# Refining a minibinder against a DJ-1/PfpI protein

The starting design was a 71-residue helical minibinder, and modelling found no reliable placement for it on its target, a DJ-1/PfpI domain-containing protein from Bacillota. All structures and changes in binding described here were predicted by computation, not measured.

Target sequence: MRTAVLLDEGFEELEAMAPIALLRRGGIDVDMVSPENRTGETGRFGVILSETIPMEDYDFSQADCLLLPGGPGHVNLEKNEKVREQIRNFYNDENKVLAAICASPTILGRMGLLKGKKYTCFKSMNEDFGGEYQEDYAVTDGNLVTGKSAAAAIDFAFAVMEKLTGKDHTDQVKASIYYDADC

Starting binder: MYEAFQYYVENAEDPSKGYNAFLKYVKDNYGEDAYYDYLKFAYYLFEDYDYYKPRGEDPEDIYDRAYRKYF

This is the structural model for those sequences.
Amino acid sequence: MRTAVLLDEGFEELEAMAPIALLRRGGIDVDMVSPENRTGETGRFGVILSETIPMEDYDFSQADCLLLPGGPGHVNLEKNEKVREQIRNFYNDENKVLAAICASPTILGRMGLLKGKKYTCFKSMNEDFGGEYQEDYAVTDGNLVTGKSAAAAIDFAFAVMEKLTGKDHTDQVKASIYYDADC
Amino acid sequence: MYEAFQYYVENAEDPSKGYNAFLKYVKDNYGEDAYYDYLKFAYYLFEDYDYYKPRGEDPEDIYDRAYRKYF
């Protein structure tokens, strides 16, 4: 199993790093891909993730999941035609997962891809995209997984893991980090 | 530009629906580059707007602070 995480300047650090770390903890390969073809990207709060793969060198056919972190960097993702092309490719392939959190599900909304879908996003950026907005931290509808905002980053990562590897494997990873532990 | 924001967003039953009408206004009147600038601005604005406006802060002050953060 392999996930491509798109990182552009202004990515939200919690929303990128929670799925990167948790998917890797679950044995899922995670490629950090730069649509700007850089080998490092700076987040919304100044955290730099180095060793990003230039998108021009990346083969998306090897990825089972495309994952879009939020943050003000979502505009950089939306402006990029090659990114929009890959969003459509993953959306239309029922054997792949499209995952987006916070501001990034609204990209899908403006592309018309949320029509008839259950989804969540950064609440204040939601509009009538023709879908069913949910107040949940994470929402799965077929091959689409959406997360609400930064506070939902862990729930979103586990929703993606469950879609890729199933409930039993995901529950083992959750237990290993005390996700549902009595405190 | 605040006057257009005030018209579309402050008068809307749902502020996010109002903001999308404002974005259309921006695109129609100022072009696609301005549209993307104000799409990014939404992120900075709504970080503060939903927290500070119900707590009594003047919406113009919230807008101006977010504007200075981005622009």

Each step changed the best design so far and was judged against it. Residues belong to the binder unless assigned to the target.

## Leucine 39 to glutamate, lysine 40 to tyrosine

Introducing these helix 3 changes decreased predicted affinity. Neither version had a dependable pose, so contacts could not explain the decline. The starting design stayed.

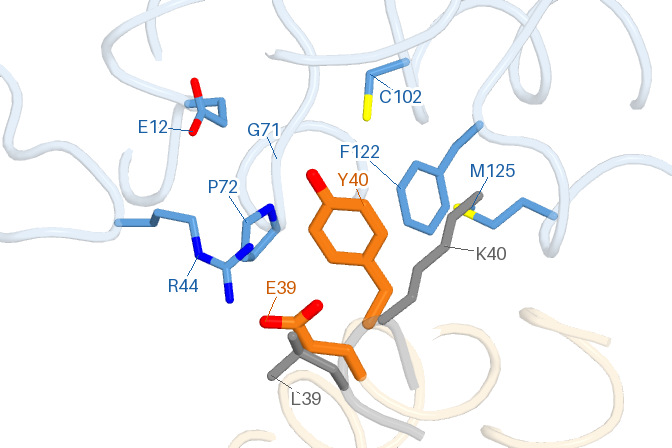
Leucine 39 to glutamate and lysine 40 to tyrosine near target Arg44, Pro72 and Phe122, with the old binder laid onto the new pose (old side chains gray, new orange, target blue). The close-ups each come from a single predicted structure, whose polar contacts are dashed; only those that persist from model to model count as bonds in the text.

## Serine 16 to histidine, asparagine 20 to histidine, tyrosine 35 to phenylalanine, leucine 39 to glutamine

This set, spanning helices 2 and 3, was predicted to make the binder less potent. Its placement remained uncertain, leaving no contacts to interpret, and it was discarded.

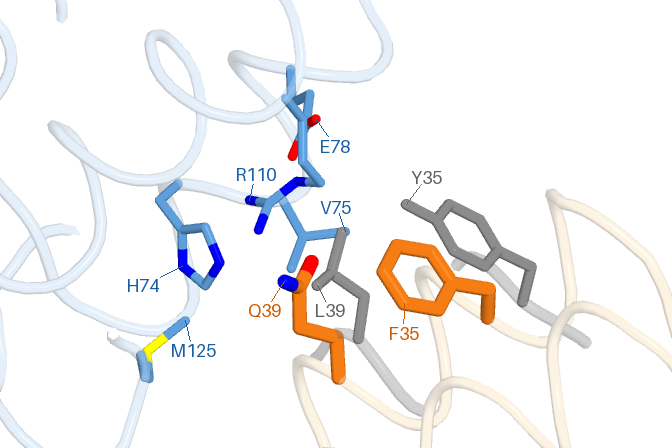
Leucine 39 to glutamine and tyrosine 35 to phenylalanine near target Val75, Glu78 and Arg110.

## Serine 16 to arginine, arginine 55 to asparagine

With these changes in place, the modelled target was engaged far better. A credible pose emerged, with helix 3 along the target and Arg16, on helix 2, against target Ser124. Asn55, on helix 3, made no lasting contact. The long arginine may have helped seat the binder, but neither change was tested alone. Both were carried forward.

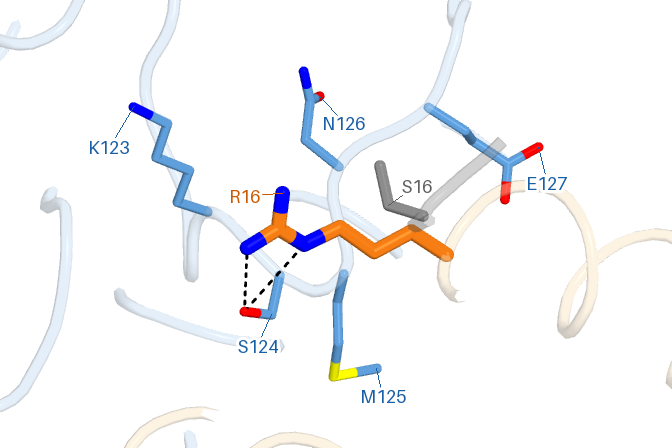
Serine 16 to arginine near target Ser124, Met125 and Glu127.

## Tyrosine 36 to phenylalanine, tyrosine 43 to arginine, tyrosine 44 to valine, aspartate 50 to leucine

These substitutions sharply reduced computed affinity and were dropped. Tyr36 had rested on target Glu78 and Lys79, Tyr43 on target Gly71, Pro72, Ala103, Phe122 and Met125, and Tyr44 on target Arg44 and Pro72. Asp50 had hydrogen-bonded to target Ser124. The variant had no reliable pose, perhaps partly because charged Arg43 suited its largely nonpolar patch poorly and Leu50 could not make that bond.

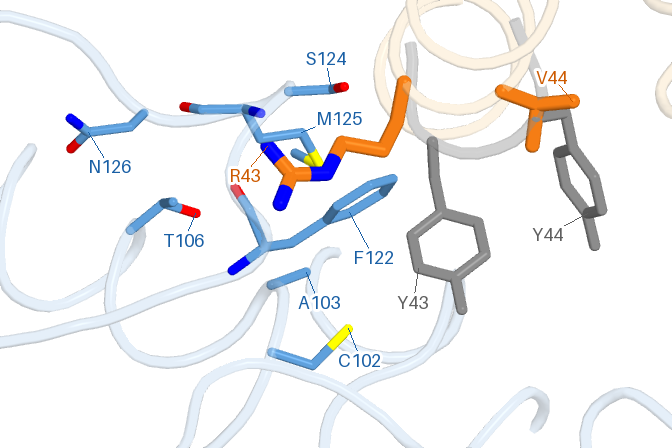
Tyrosine 43 to arginine and tyrosine 44 to valine near target Ala103, Phe122 and Met125, with the variant laid onto the earlier pose.

## Tyrosine 43 to phenylalanine, tyrosine 44 to arginine

What followed from this pair was a large predicted impairment, so it was rejected. Phe43 kept the tyrosine's partners and added target His74 and Cys102, while Glu47 reached target Phe122. Arg44 retained target Pro72 but lost the target's own Arg44, plausibly through charge repulsion. The missing hydroxyl at 43 may also have mattered.

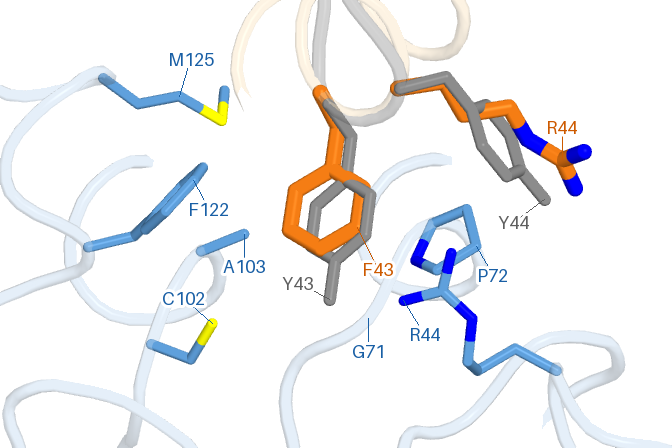
Tyrosine 43 to phenylalanine and tyrosine 44 to arginine near target Arg44, Pro72 and Phe122.

## Glutamate 47 to lysine, aspartate 50 to alanine

Once these changes were made, the predicted interaction was severely undermined. Glu47 had formed a salt bridge with target Arg44, which lysine would repel, and alanine could not replace Asp50's hydrogen bond. The pose became uncertain, and both acids were retained.

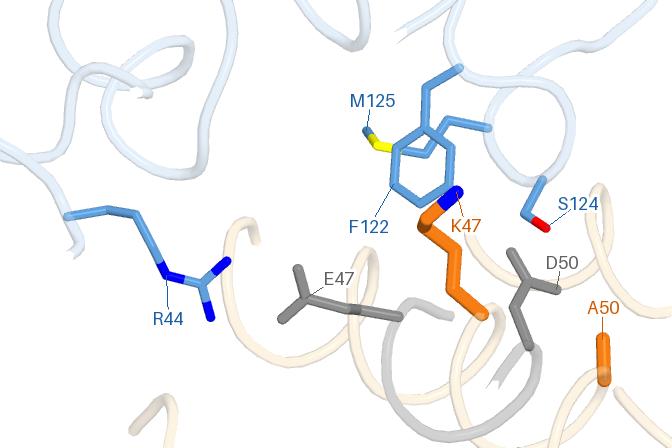
Glutamate 47 to lysine and aspartate 50 to alanine near target Arg44 and Ser124, with the variant laid onto the earlier pose.

## Glutamate 13 to aspartate, arginine 16 to leucine

Introducing this pair increased predicted affinity, and both changes were kept. Loop position 13 had no persistent contact either way. Position 16 traded target Ser124 for target Met125, Asn126 and Glu127. Leucine may have packed more comfortably beside the methionine, though its contribution was not isolated.

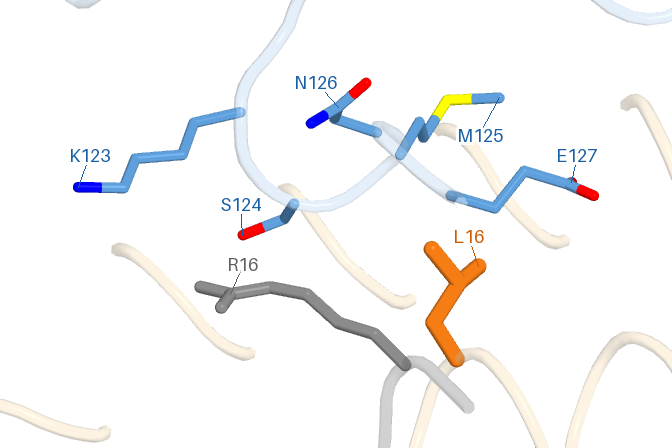
Arginine 16 to leucine beside target Ser124, Met125, Asn126 and Glu127.

## Alanine 21 to serine, alanine 42 to lysine, phenylalanine 46 to alanine, tyrosine 63 to phenylalanine

Together, these changes were expected to make the binder more potent, and all were adopted. Unlike the short alanine, Lys42 on helix 3 reached the target, lying against its Met125 and forming a salt bridge with its Glu127. Ala46 kept phenylalanine's contact with target Ser124 and added target Phe122, suggesting that less bulk allowed a closer approach.

Glu47 also met target Phe122, Asn20 met target Glu127, and Leu16 exchanged its previous partners for target Ser124. Positions 21 and 63 made no stable contacts. The gain could not be assigned to any one change.

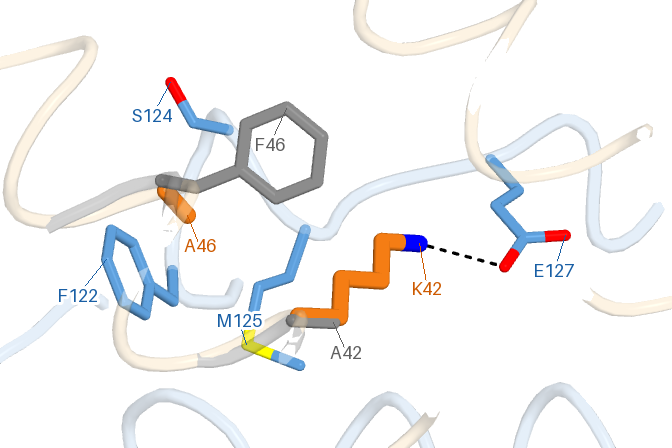
Phenylalanine 46 to alanine and alanine 42 to lysine near target Phe122, Ser124, Met125 and Glu127.

## Leucine 16 to lysine, glutamate 47 to serine

With this pair in place, the modelled target was engaged much less well. Lys16 swapped packing on target Ser124 for a hydrogen bond to the target's Asn126 backbone. Short, neutral Ser47 only grazed target Arg44 and Phe122, forfeiting the salt bridge, a likely cost. Tyr43 gained target Arg44, while Asn20 lost target Glu127. Neither change was kept.

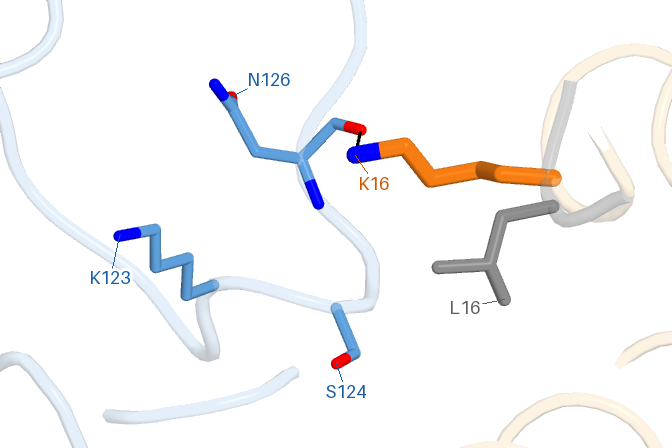
Leucine 16 to lysine near target Lys123, Ser124 and Asn126.

## Tyrosine 36 to arginine, tyrosine 44 to phenylalanine

These substitutions greatly reduced computed affinity and were discarded. Arg36 kept target Lys79 and traded target Glu78 for Val75, but brought its positive charge near target Arg84, which probably repelled it. Phe44 preserved the tyrosine's partners, so the contacts revealed no cost for its lost hydroxyl.

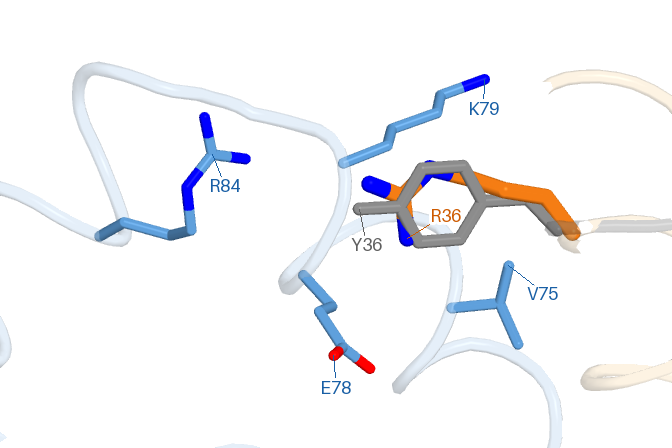
Tyrosine 36 to arginine near target Val75, Glu78, Lys79 and Arg84.

## Lysine 40 to aspartate, lysine 42 to arginine

The predicted consequence was a major impairment, and both lysines stayed. Lys40 had lain across target Pro72 and Val75, presumably using its hydrocarbon stem; the shorter aspartate hardly reached them, though Tyr36 picked up target Val75. Arg42 kept target Met125 but exchanged the salt bridge for a hydrogen bond to the target's Ser124 backbone. Conserving charge did not conserve the pairing.

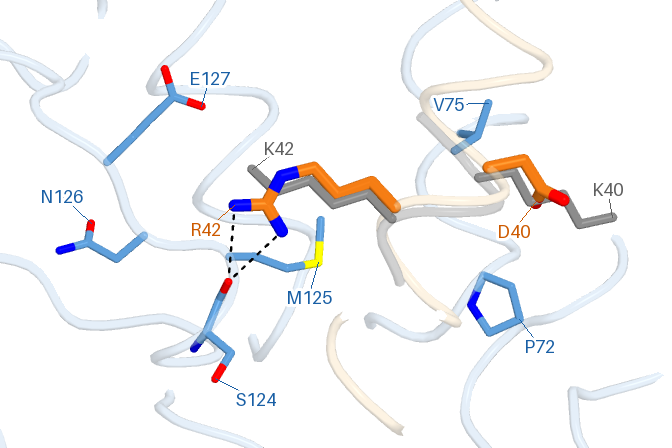
Lysine 42 to arginine and lysine 40 to aspartate near target Pro72, Val75, Ser124 and Glu127.

## Tyrosine 35 to lysine, leucine 39 to alanine, lysine 42 to arginine, aspartate 50 to glutamate

Once these were made, the modelled interaction was badly weakened, and the set was dropped. Lys35 lost tyrosine's faint touch on target Arg110. Leu39 had packed against target Val75 and Arg110, whereas the small Ala39 merely brushed the valine. Arg42 again lacked the salt bridge and now approached the like-charged target Arg110.

Tyr36 lost target Glu78, and Lys40 lost target Pro72. Glu50 kept its hydrogen bond and added packing on target Phe122 and Ser124, and Asn20 switched to hydrogen bonding with target Glu127, apparently without compensating.

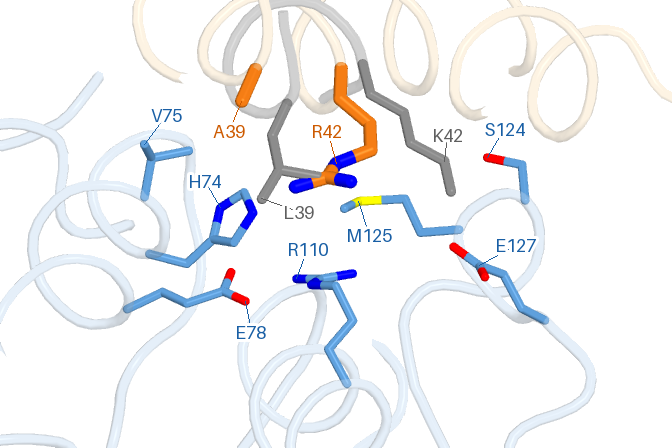
Lysine 42 to arginine and leucine 39 to alanine near target Val75, Arg110 and Glu127.

## Leucine 39 to methionine, tyrosine 43 to methionine

Introducing two methionines decreased predicted affinity, so neither was kept. Met39 preserved leucine's contacts, but Met43 lost target Ala103 and Phe122, and Tyr44 lost target Arg44. A flexible chain probably covered this broad patch less well than a ring.

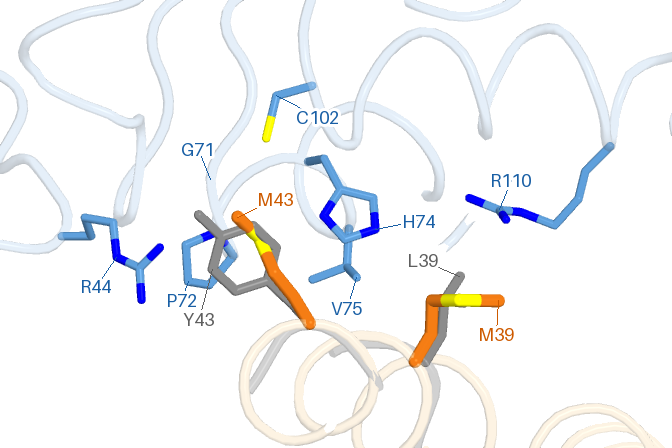
Tyrosine 43 to methionine and leucine 39 to methionine near target Gly71, Pro72 and Val75.

## Leucine 39 to tyrosine, tyrosine 43 to tryptophan

This pair was predicted to leave the binder far less potent and was rejected. No trustworthy pose remained. Enlarging two already packed side chains, one helical turn apart, may have crowded the interface.

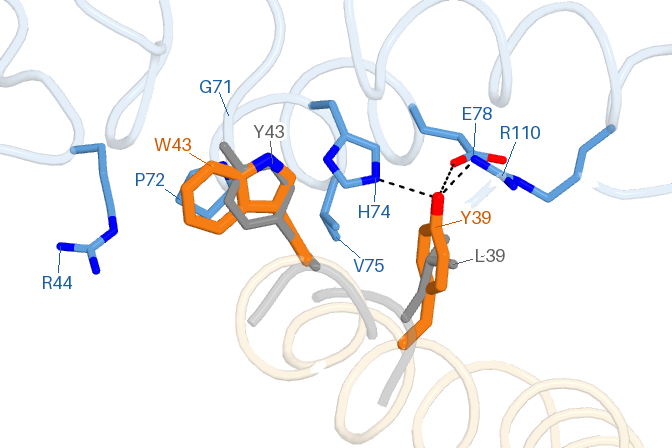
Tyrosine 43 to tryptophan and leucine 39 to tyrosine near target Pro72, His74 and Val75.

## Lysine 40 to aspartate, alanine 46 to phenylalanine

With these in place, the modelled target was engaged far worse, and both were discarded. Asp40 held target Val75, which Tyr36 also reached, but lost target Pro72. Phe46 kept target Ser124 and traded target Phe122 for Met125. Tyr43 lost target Met125, Glu47 lost target Phe122, and Lys42 neared the positive target Arg110. The restored ring may have displaced its neighbours, although Asp40 had appeared in another large loss.

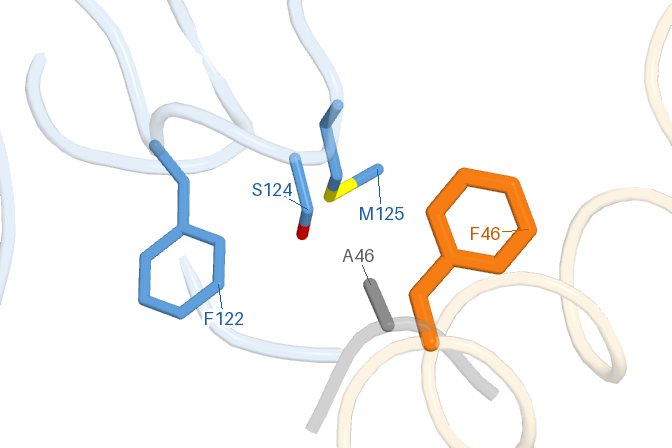
Alanine 46 to phenylalanine near target Phe122, Ser124 and Met125.

## Tyrosine 35 to glutamine, tyrosine 36 to leucine

These substitutions strongly reduced computed affinity and were not adopted. Gln35 made no regular contact, and Leu36 held target Lys79 but not Glu78, perhaps lacking the ring's reach. Leu39 lost target Arg110 and Lys42 lost target Met125, while Asn20 again hydrogen-bonded to target Glu127 instead of packing against it.

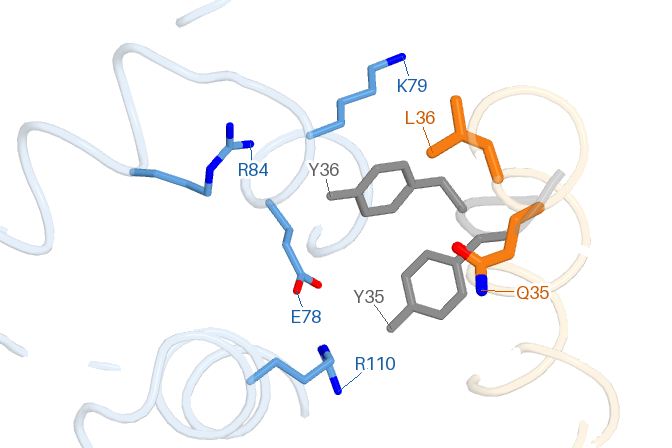
Tyrosine 36 to leucine and tyrosine 35 to glutamine near target Glu78, Lys79 and Arg110.

## The resulting design and what the target wants

The best design overall carried Asp13, Leu16, Ser21, Lys42, Ala46, Asn55 and Phe63. It had a confidently modelled interface and was predicted to bind far better than the start.

Final binder: MYEAFQYYVENADDPLKGYNSFLKYVKDNYGEDAYYDYLKFKYYLAEDYDYYKPNGEDPEDIFDRAYRKYF

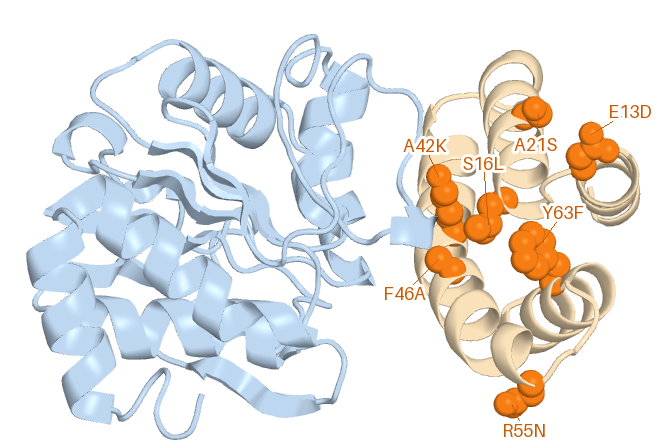
The final complex, with the target pale blue, the binder pale orange and side chains that differ from the start as orange spheres.

Because changes came in groups, preferences at single positions remained inferences. The predictions favored helix 3 as the main binding surface, with Tyr43 covering the nonpolar patch around target Pro72, Ala103 and Phe122, flanked by Tyr36 and Tyr44. They favored a medium hydrophobic residue at 39, lysine's long stem at 40 and a small residue at 46. Polar anchors completed this face: Lys42 to target Glu127, Glu47 to target Arg44 and Asp50 to target Ser124. Leu16 and Asn20 added support from helix 2.

The predictions disfavored designs that shortened 39 or 40, enlarged 39 and 43 together, replaced the interface tyrosines, broke either salt bridge or placed positive charge near target Arg44, Arg84 or Arg110.